Engineer: Which surface of the target, a bacterial FlgD/Vpr Ig-like domain-containing protein, does this nanobody cover?

Target: MKNYPNPFNPSTTISYTLPEASTVRLTIYNILGQQVRTLINNRQAAGIHAVQWDGHDDAGRSVASGLYFYRLTAGEFTQTQKMLLLK

Starting nanobody: QVQLVESGGGLVQAGGSLRLSCAASGNILWIHGWGWYRQTPGSQRELVATIEYNPVTGAGNTNYVDSVKGRFTISGDNAKNTVYLQMSSLKPEDTAVYYCNLKAILDDDIKLYDYWGQGTQVTVSS

Here is the predicted structure of the unmutated complex.
């Protein structure tokens, strides 16, 4: 799992591969560990997926430049990566 | 979980030097900062030095208690999950148990926590 571009402004695409159909949750966090945005919370088929983050929180507000984390959970599979927003 | 292991303490004559090290185990996602604190019996734990990192630039910002400025230097090697305290021109007043502190987010729980070591004794003889 990785995002491109990185650093990004204000949009990046997160790509991942599911080995089997799963309930997927993809969530963005800030450096304090607070949830910023939920991008995916549904069932997805096996294969390659991509989703864009536009640099906005769940309330639709633009977030500040900084380090963010994205966490994918798919069944028993969990992975976390870092990304850098530079406005 | 994170375990912090301090090393480098001991007995040293006044005017001498010691280098404290603290290594963190575990999968750390982000190091917000490190600290060194010290405590003598019957007193509260005192801040000695901190280093905190700008998440955009990666630059470390240091802060020291006045009594150690110019004598002690905090530095981090975050690629090794390790912090150092270089202590020079040591005085008997520097005698204490020294604790390292880590403010970090771990890979398994995206939440900012404080972690503390068990301490290492520094004794400065006159």
């Amino acid at each position: 799992m990785k995002n491109y571009p990185n650093p990004f402004n204000p949009s990046t695409t997160i790509s991942y591969t599911l080995p089997e159909a799963s309930t997927v949750r993809l969530t963005i966090y800030n450096i304090l560990g607070q949830q910023v945005r939920t991008l995916i919370n549904n069932r997805q088929a096996a294969g390659i997926h991509a989703v864009q983050w536009d640099g906005h929180d769940d309330a639709g507000r633009s977030v500040a430049s900084g380090l963010y984390f994205y966490r994918l959970t798919a069944g028993e599979f969990t992975q976390t990566q870092k990304m850098l927003l530079l406005k | 979980q994170v375990q912090l292991v301090e090393s480098g303490g001991g007995l040293v004559q006044a005017g001498g030097s010691l280098r404290l090290s603290c290594a963190a185990s575990g999968n750390i996602l982000w190091i917000h900062g490190w600290g060194w604190y010290r405590q003598t019996p019957g007193s509260q734990r005192e801040l000695v030095a901190t280093i905190e990192y700008n998440p955009v630039t990666g630059a470390g910002n240091t802060n020291y208690v006045d009594s150690v400025k110019g004598r002690f230097t905090i530095s981090g090697d975050n690629a090794k999950n390790t912090v150092y305290l270089q202590m020079s021109s040591l005085k008997p007043e520097d005698t204490a148990v020294y604790y390292c502190n880590l403010k970090a987010i771990l890979d398994d729980d995206i939440k900012l926590y404080d972690y503390w070591g068990q301490g290492t004794q520094v004794t400065v003889s006159s």

Analyst: A largely hydrophobic strand face around the target's Leu67, Phe69 and Thr80, with Arg71 and the Ile31 loop alongside. Both chains are numbered sequentially, without an antibody scheme. All structures and outcomes here come from a prediction model, and real binding may differ.

Engineer: In the binder's CDR1, Leu29 rests against the target's Phe69 and Thr80. Does Leu29 to Ala make a better predicted binder?

Analyst: No, a far poorer one, with no reliable pose. Alanine is probably too short to cover that patch.

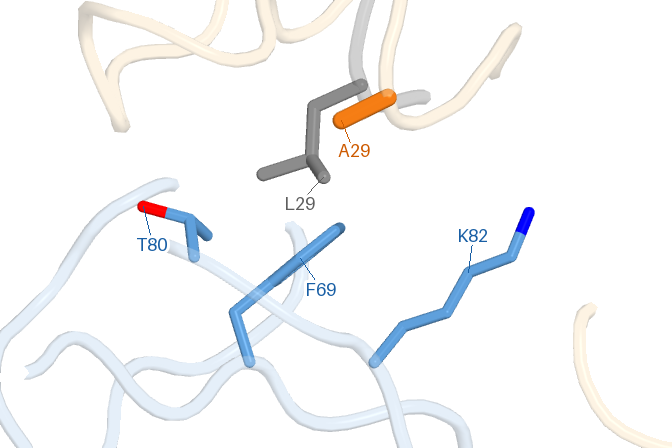
Leu29 to Ala near Phe69, Thr80 and Lys82, with the old side chain gray, the new one orange and target residues blue. These views use one predicted model apiece and draw its polar contacts as dashes; the text counts only contacts that most of the models share.

Engineer: Trp30 lies on the target's Leu67 and Phe69, while Val56 in CDR2 grazes Ser65, Gly66, Leu84 and Leu86. With Trp30 to Ser and Val56 to Ile, does predicted binding drop?

Analyst: Yes, steeply, and the model cannot place the binder confidently. Losing the broad indole ring is a plausible cause, but the replacements come together.

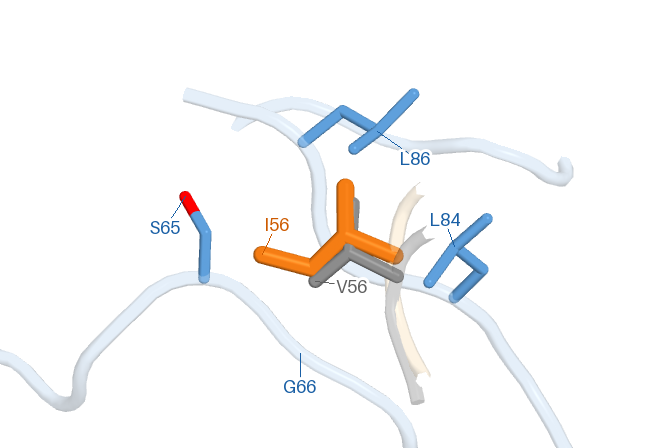
Val56 to Ile near the target's Ser65, Gly66, Leu84 and Leu86.

Engineer: Ile110 in CDR3 touches the target's Tyr29, Gly33, Phe69, Arg71 and Thr80. Where does Ile110 to Val stand in the predictions?

Analyst: About level with the starting design, which stays. Valine keeps only Tyr29 and Phe69, and the binder's Asp107 loses its backbone hydrogen bond to Arg71, so those lost contacts seem dispensable.

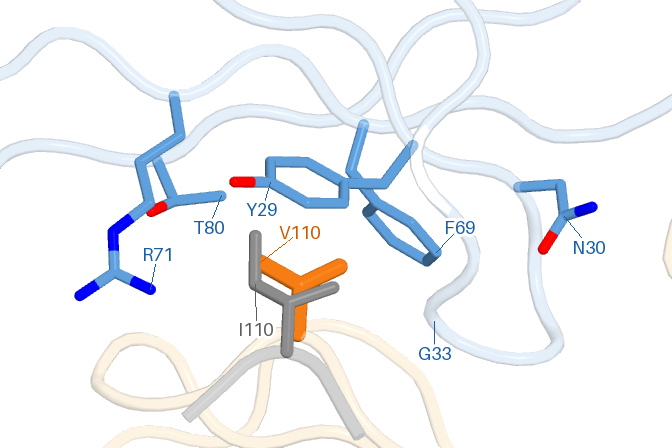
Ile110 to Val near the target's Tyr29, Phe69 and Arg71.

Engineer: Asp108 only brushes the target's Arg71. Would Asp108 to Asn, with Ile110 to Lys at that same patch, be expected to mature affinity?

Analyst: No, predicted affinity erodes badly, and no dependable pose emerges. Removing a negative charge and adding a positive one near Arg71 may be unfavorable, though neither replacement is isolated.

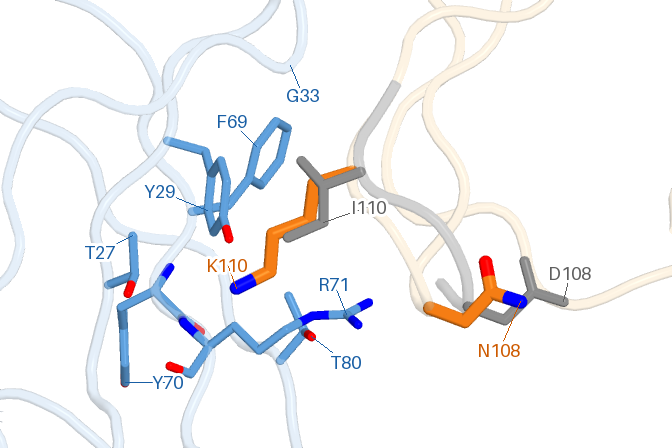
Ile110 to Lys and Asp108 to Asn, overlaid on the earlier pose near the target's Tyr29, Phe69 and Arg71.

Engineer: Val56 hardly reaches the target around Ser65 and Gly66. Does Val56 to Leu give a better predicted binder?

Analyst: Yes, and it becomes the best design so far. Leucine settles against both residues, probably through its longer reach, and the binder's Leu29 gains a backbone hydrogen bond to the target's Lys82.

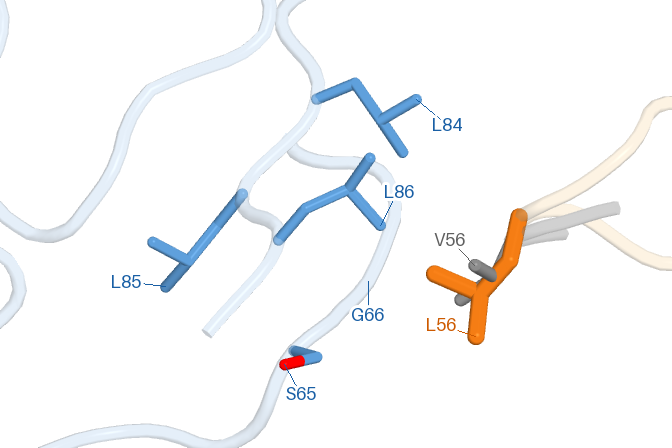
Val56 to Leu near the target's Ser65, Gly66 and Leu84.

Engineer: Pro55 contacts the target's Ile31, and Ile105 contacts Ile31, Leu32 and Phe69. With Pro55 to Glu and Ile105 to Val, does predicted binding drop?

Analyst: No, it climbs, and both carry forward. Glu55 touches the target's Ile31, Gly66 and Leu67 and hydrogen-bonds to Leu67's backbone, while Val105 keeps only Phe69. The binder's Trp30 gains Ile31, and Asp107 gains a salt bridge to Arg71 and a hydrogen bond to Thr80. The added polar contacts may help, but the credit cannot be divided.

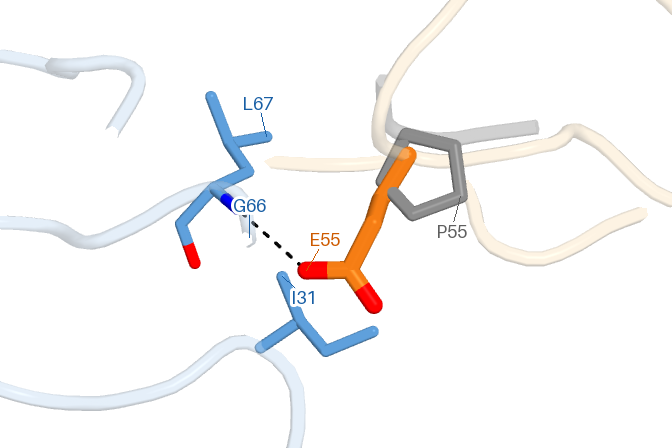
Pro55 to Glu near the target's Ile31, Gly66 and Leu67.

Engineer: The binder's Leu29 now meets the target's Phe69, Thr80 and Lys82, and its His32 touches the target's Ile31 and hydrogen-bonds to that backbone. Where do Leu29 to Tyr and His32 to Val leave predicted binding?

Analyst: Far behind the best design so far, without a trustworthy pose. Tyrosine may be too bulky, and valine's side chain cannot hydrogen-bond; either could be responsible.

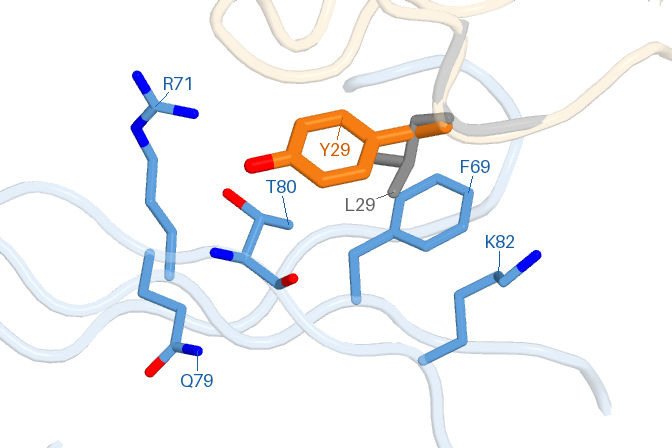
Leu29 to Tyr, overlaid on the earlier pose near the target's Phe69, Thr80 and Lys82.

Engineer: Trp30 covers the target's Ile31, Leu67 and Phe69. Would Trp30 to Arg count as affinity-maturing in the model?

Analyst: No, predicted affinity falls sharply, and the pose becomes uncertain. That greasy patch probably needs a broad nonpolar partner and offers nothing to offset a charge.

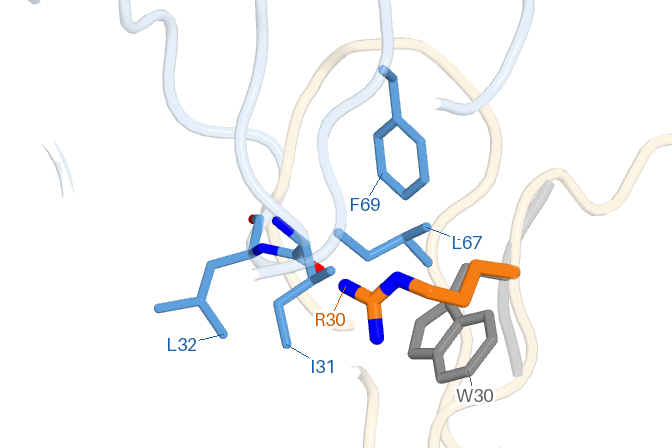
Trp30 to Arg, overlaid on the earlier pose near the target's Ile31, Leu67 and Phe69.

Engineer: Asp107 has a salt bridge and a backbone hydrogen bond to the target's Arg71, plus a hydrogen bond to Thr80. Is the Asp107 to Leu variant a better predicted binder?

Analyst: Yes, it is the new best design so far. Leucine gives up those bonds and simply leans on Thr80. The contacts alone don't explain the gain; perhaps the bonds barely repay the cost of stripping water from aspartate.

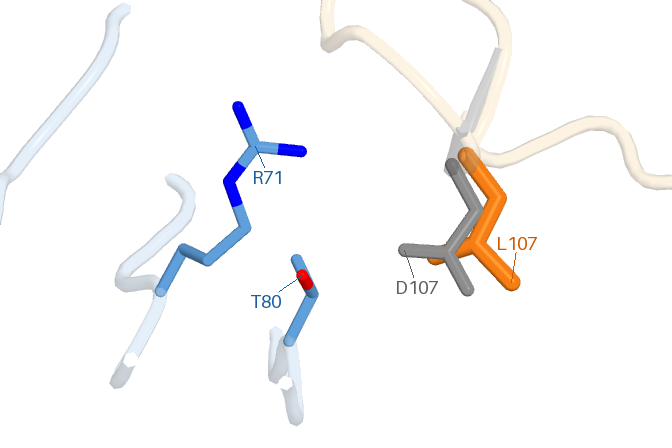
Asp107 to Leu near the target's Arg71 and Thr80.

Engineer: Glu55 bonds to the target's Leu67 backbone, and Leu56 sits against Ser65 and Gly66. With Glu55 to Pro and Leu56 to Ile, does predicted binding drop?

Analyst: Yes, it drops. Proline touches Ile31 and Leu67 without the hydrogen bond, isoleucine trades Ser65 for Leu86, and the binder's Trp30 loses Ile31. The missing bond may matter, as may isoleucine's different branching.

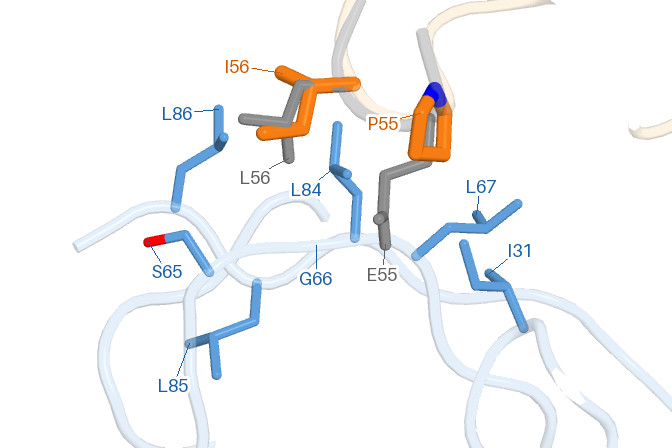
Glu55 to Pro and Leu56 to Ile near the target's Ile31, Ser65, Gly66 and Leu67.

Engineer: Leu29 holds the target's Phe69, Thr80 and Lys82, and Leu107 also touches Thr80. Where is the variant with Leu29 to Gln and Leu107 to Val predicted to stand?

Analyst: Far behind. Glutamine retains only Phe69, losing the Lys82 backbone bond, and valine scarcely reaches Thr80. The binder's Val105 and Ile110 gain Phe69, and Ile110 gains Thr80, but this apparently cannot make up for the two leucines.

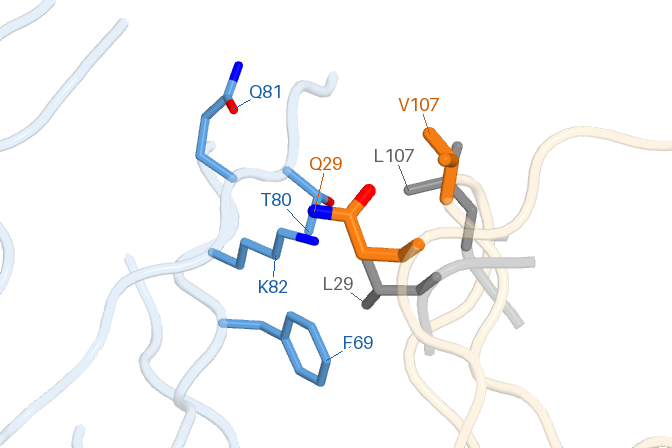
Leu29 to Gln and Leu107 to Val near the target's Phe69, Thr80 and Lys82.

Engineer: At that same Phe69, Thr80 and Lys82 site, would Leu29 to Trp alone be expected to mature affinity?

Analyst: No, predicted affinity erodes severely, with no convincing pose. Since alanine also fares badly, the site seems to need leucine's size and shape as well as its hydrophobicity.

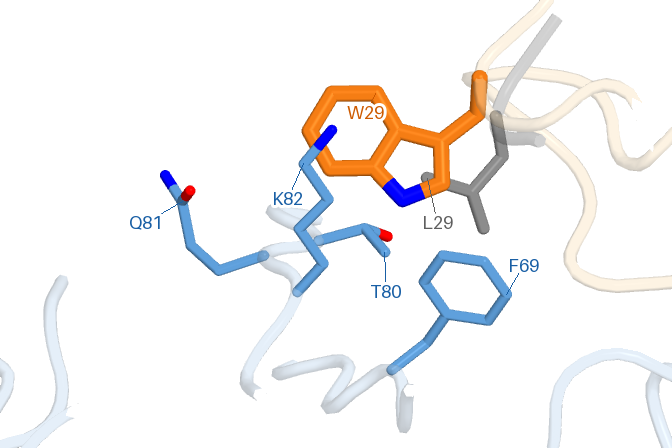
Leu29 to Trp near the target's Phe69, Thr80 and Lys82.

Engineer: Glu55 touches the target's Ile31, Gly66 and Leu67, with its bond to Leu67's backbone. Does Glu55 to Ile make a better predicted binder?

Analyst: No, a much poorer one. Isoleucine contacts Leu67 and Leu84 but cannot make that bond. Although Val105 and Ile110 gain contacts, the binder's Leu29 loses Lys82, and His32 loses its bond to the target's Ile31. Glutamate probably helps hold the neighboring contacts in place.

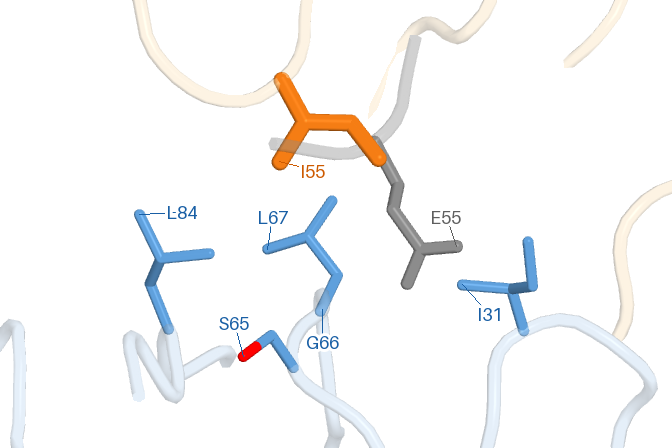
Glu55 to Ile near the target's Ile31, Leu67 and Leu84.

Engineer: Ile110 now lies against the target's Tyr29 and Arg71. With Ile110 to Met, does predicted binding drop?

Analyst: Yes, it falls, although methionine keeps both contacts. Elsewhere, the binder's Leu29 loses Lys82, and Val105 replaces Leu112 against the target's Leu32. A branched side chain, isoleucine or valine, may seat the binder better than flexible methionine.

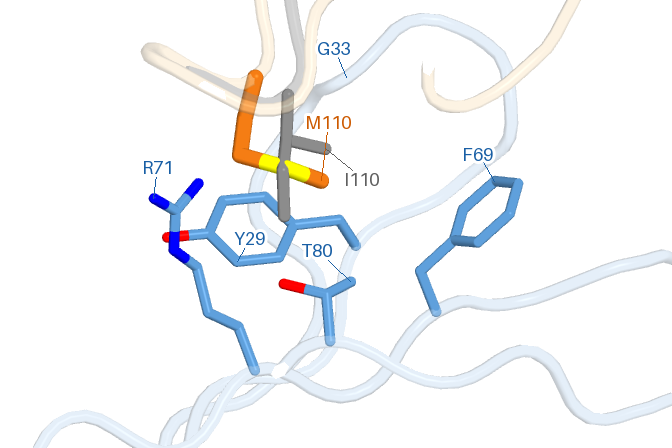
Ile110 to Met near the target's Tyr29, Phe69 and Arg71.

Engineer: Asp108 now makes a backbone hydrogen bond to the target's Arg71. Where does Asp108 to Ser stand in the predictions?

Analyst: Roughly level, so aspartate stays. Serine preserves the bond, which suggests the negative charge contributes little.

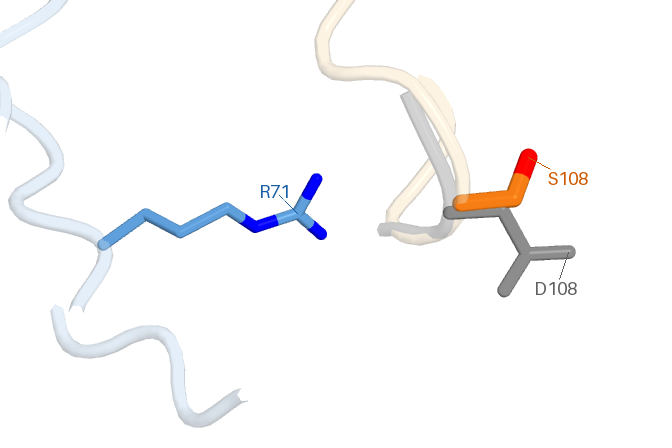
Asp108 to Ser near the target's Arg71.

Engineer: Glu55 bonds to the target's Leu67, and Leu107 rests on Thr80. Would Glu55 to Gln with Leu107 to Tyr be expected to mature affinity?

Analyst: No, predicted affinity declines. Glutamine keeps the hydrogen bond, Ile31 and Gly66, but no longer packs against Leu67. Tyrosine keeps Thr80 and adds a backbone bond to Arg71, and Val105 gains Phe69. The contacts don't clearly explain the decline or show which replacement causes it.

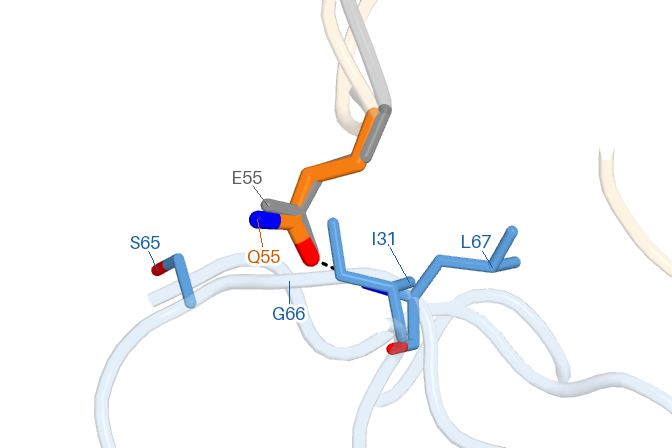
Glu55 to Gln near the target's Ile31, Gly66 and Leu67.

Engineer: Which design is best overall?

Analyst: The one carrying Pro55 to Glu, Val56 to Leu, Ile105 to Val and Asp107 to Leu. It is predicted to bind far better than the start, with a confidently modelled interface.

Final nanobody: QVQLVESGGGLVQAGGSLRLSCAASGNILWIHGWGWYRQTPGSQRELVATIEYNELTGAGNTNYVDSVKGRFTISGDNAKNTVYLQMSSLKPEDTAVYYCNLKAVLLDDIKLYDYWGQGTQVTVSS

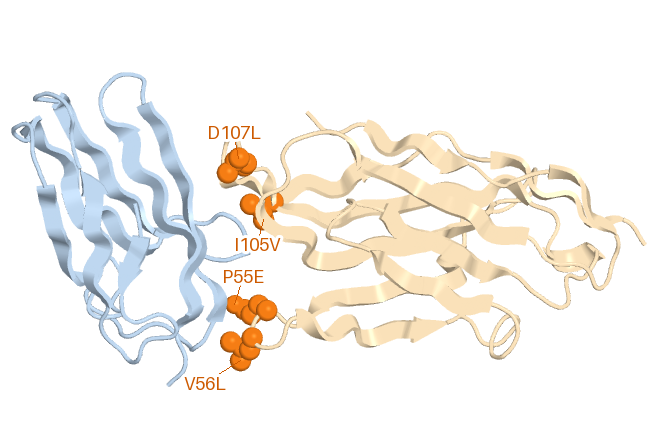
The whole final complex, with the target pale blue, the binder pale orange and side chains that differ from the start as orange spheres.

Engineer: What does this target want from a binder?

Analyst: The predictions favor hydrophobic cover around the target's Phe69, supplied by the binder's Leu29 and Trp30, with hydrogen bonds to the target's backbone from Glu55 and perhaps His32. They favor leucine at binder position 56 against Ser65 and Gly66, leucine at 107 against Thr80, and a branched nonpolar residue at 110 against the target's Tyr29. Position 108 accepts aspartate or serine. They argue against shrinking or enlarging Leu29, putting arginine at 30, making 55 nonpolar or using methionine at 110, and, less certainly, against adding positive charge near the target's Arg71.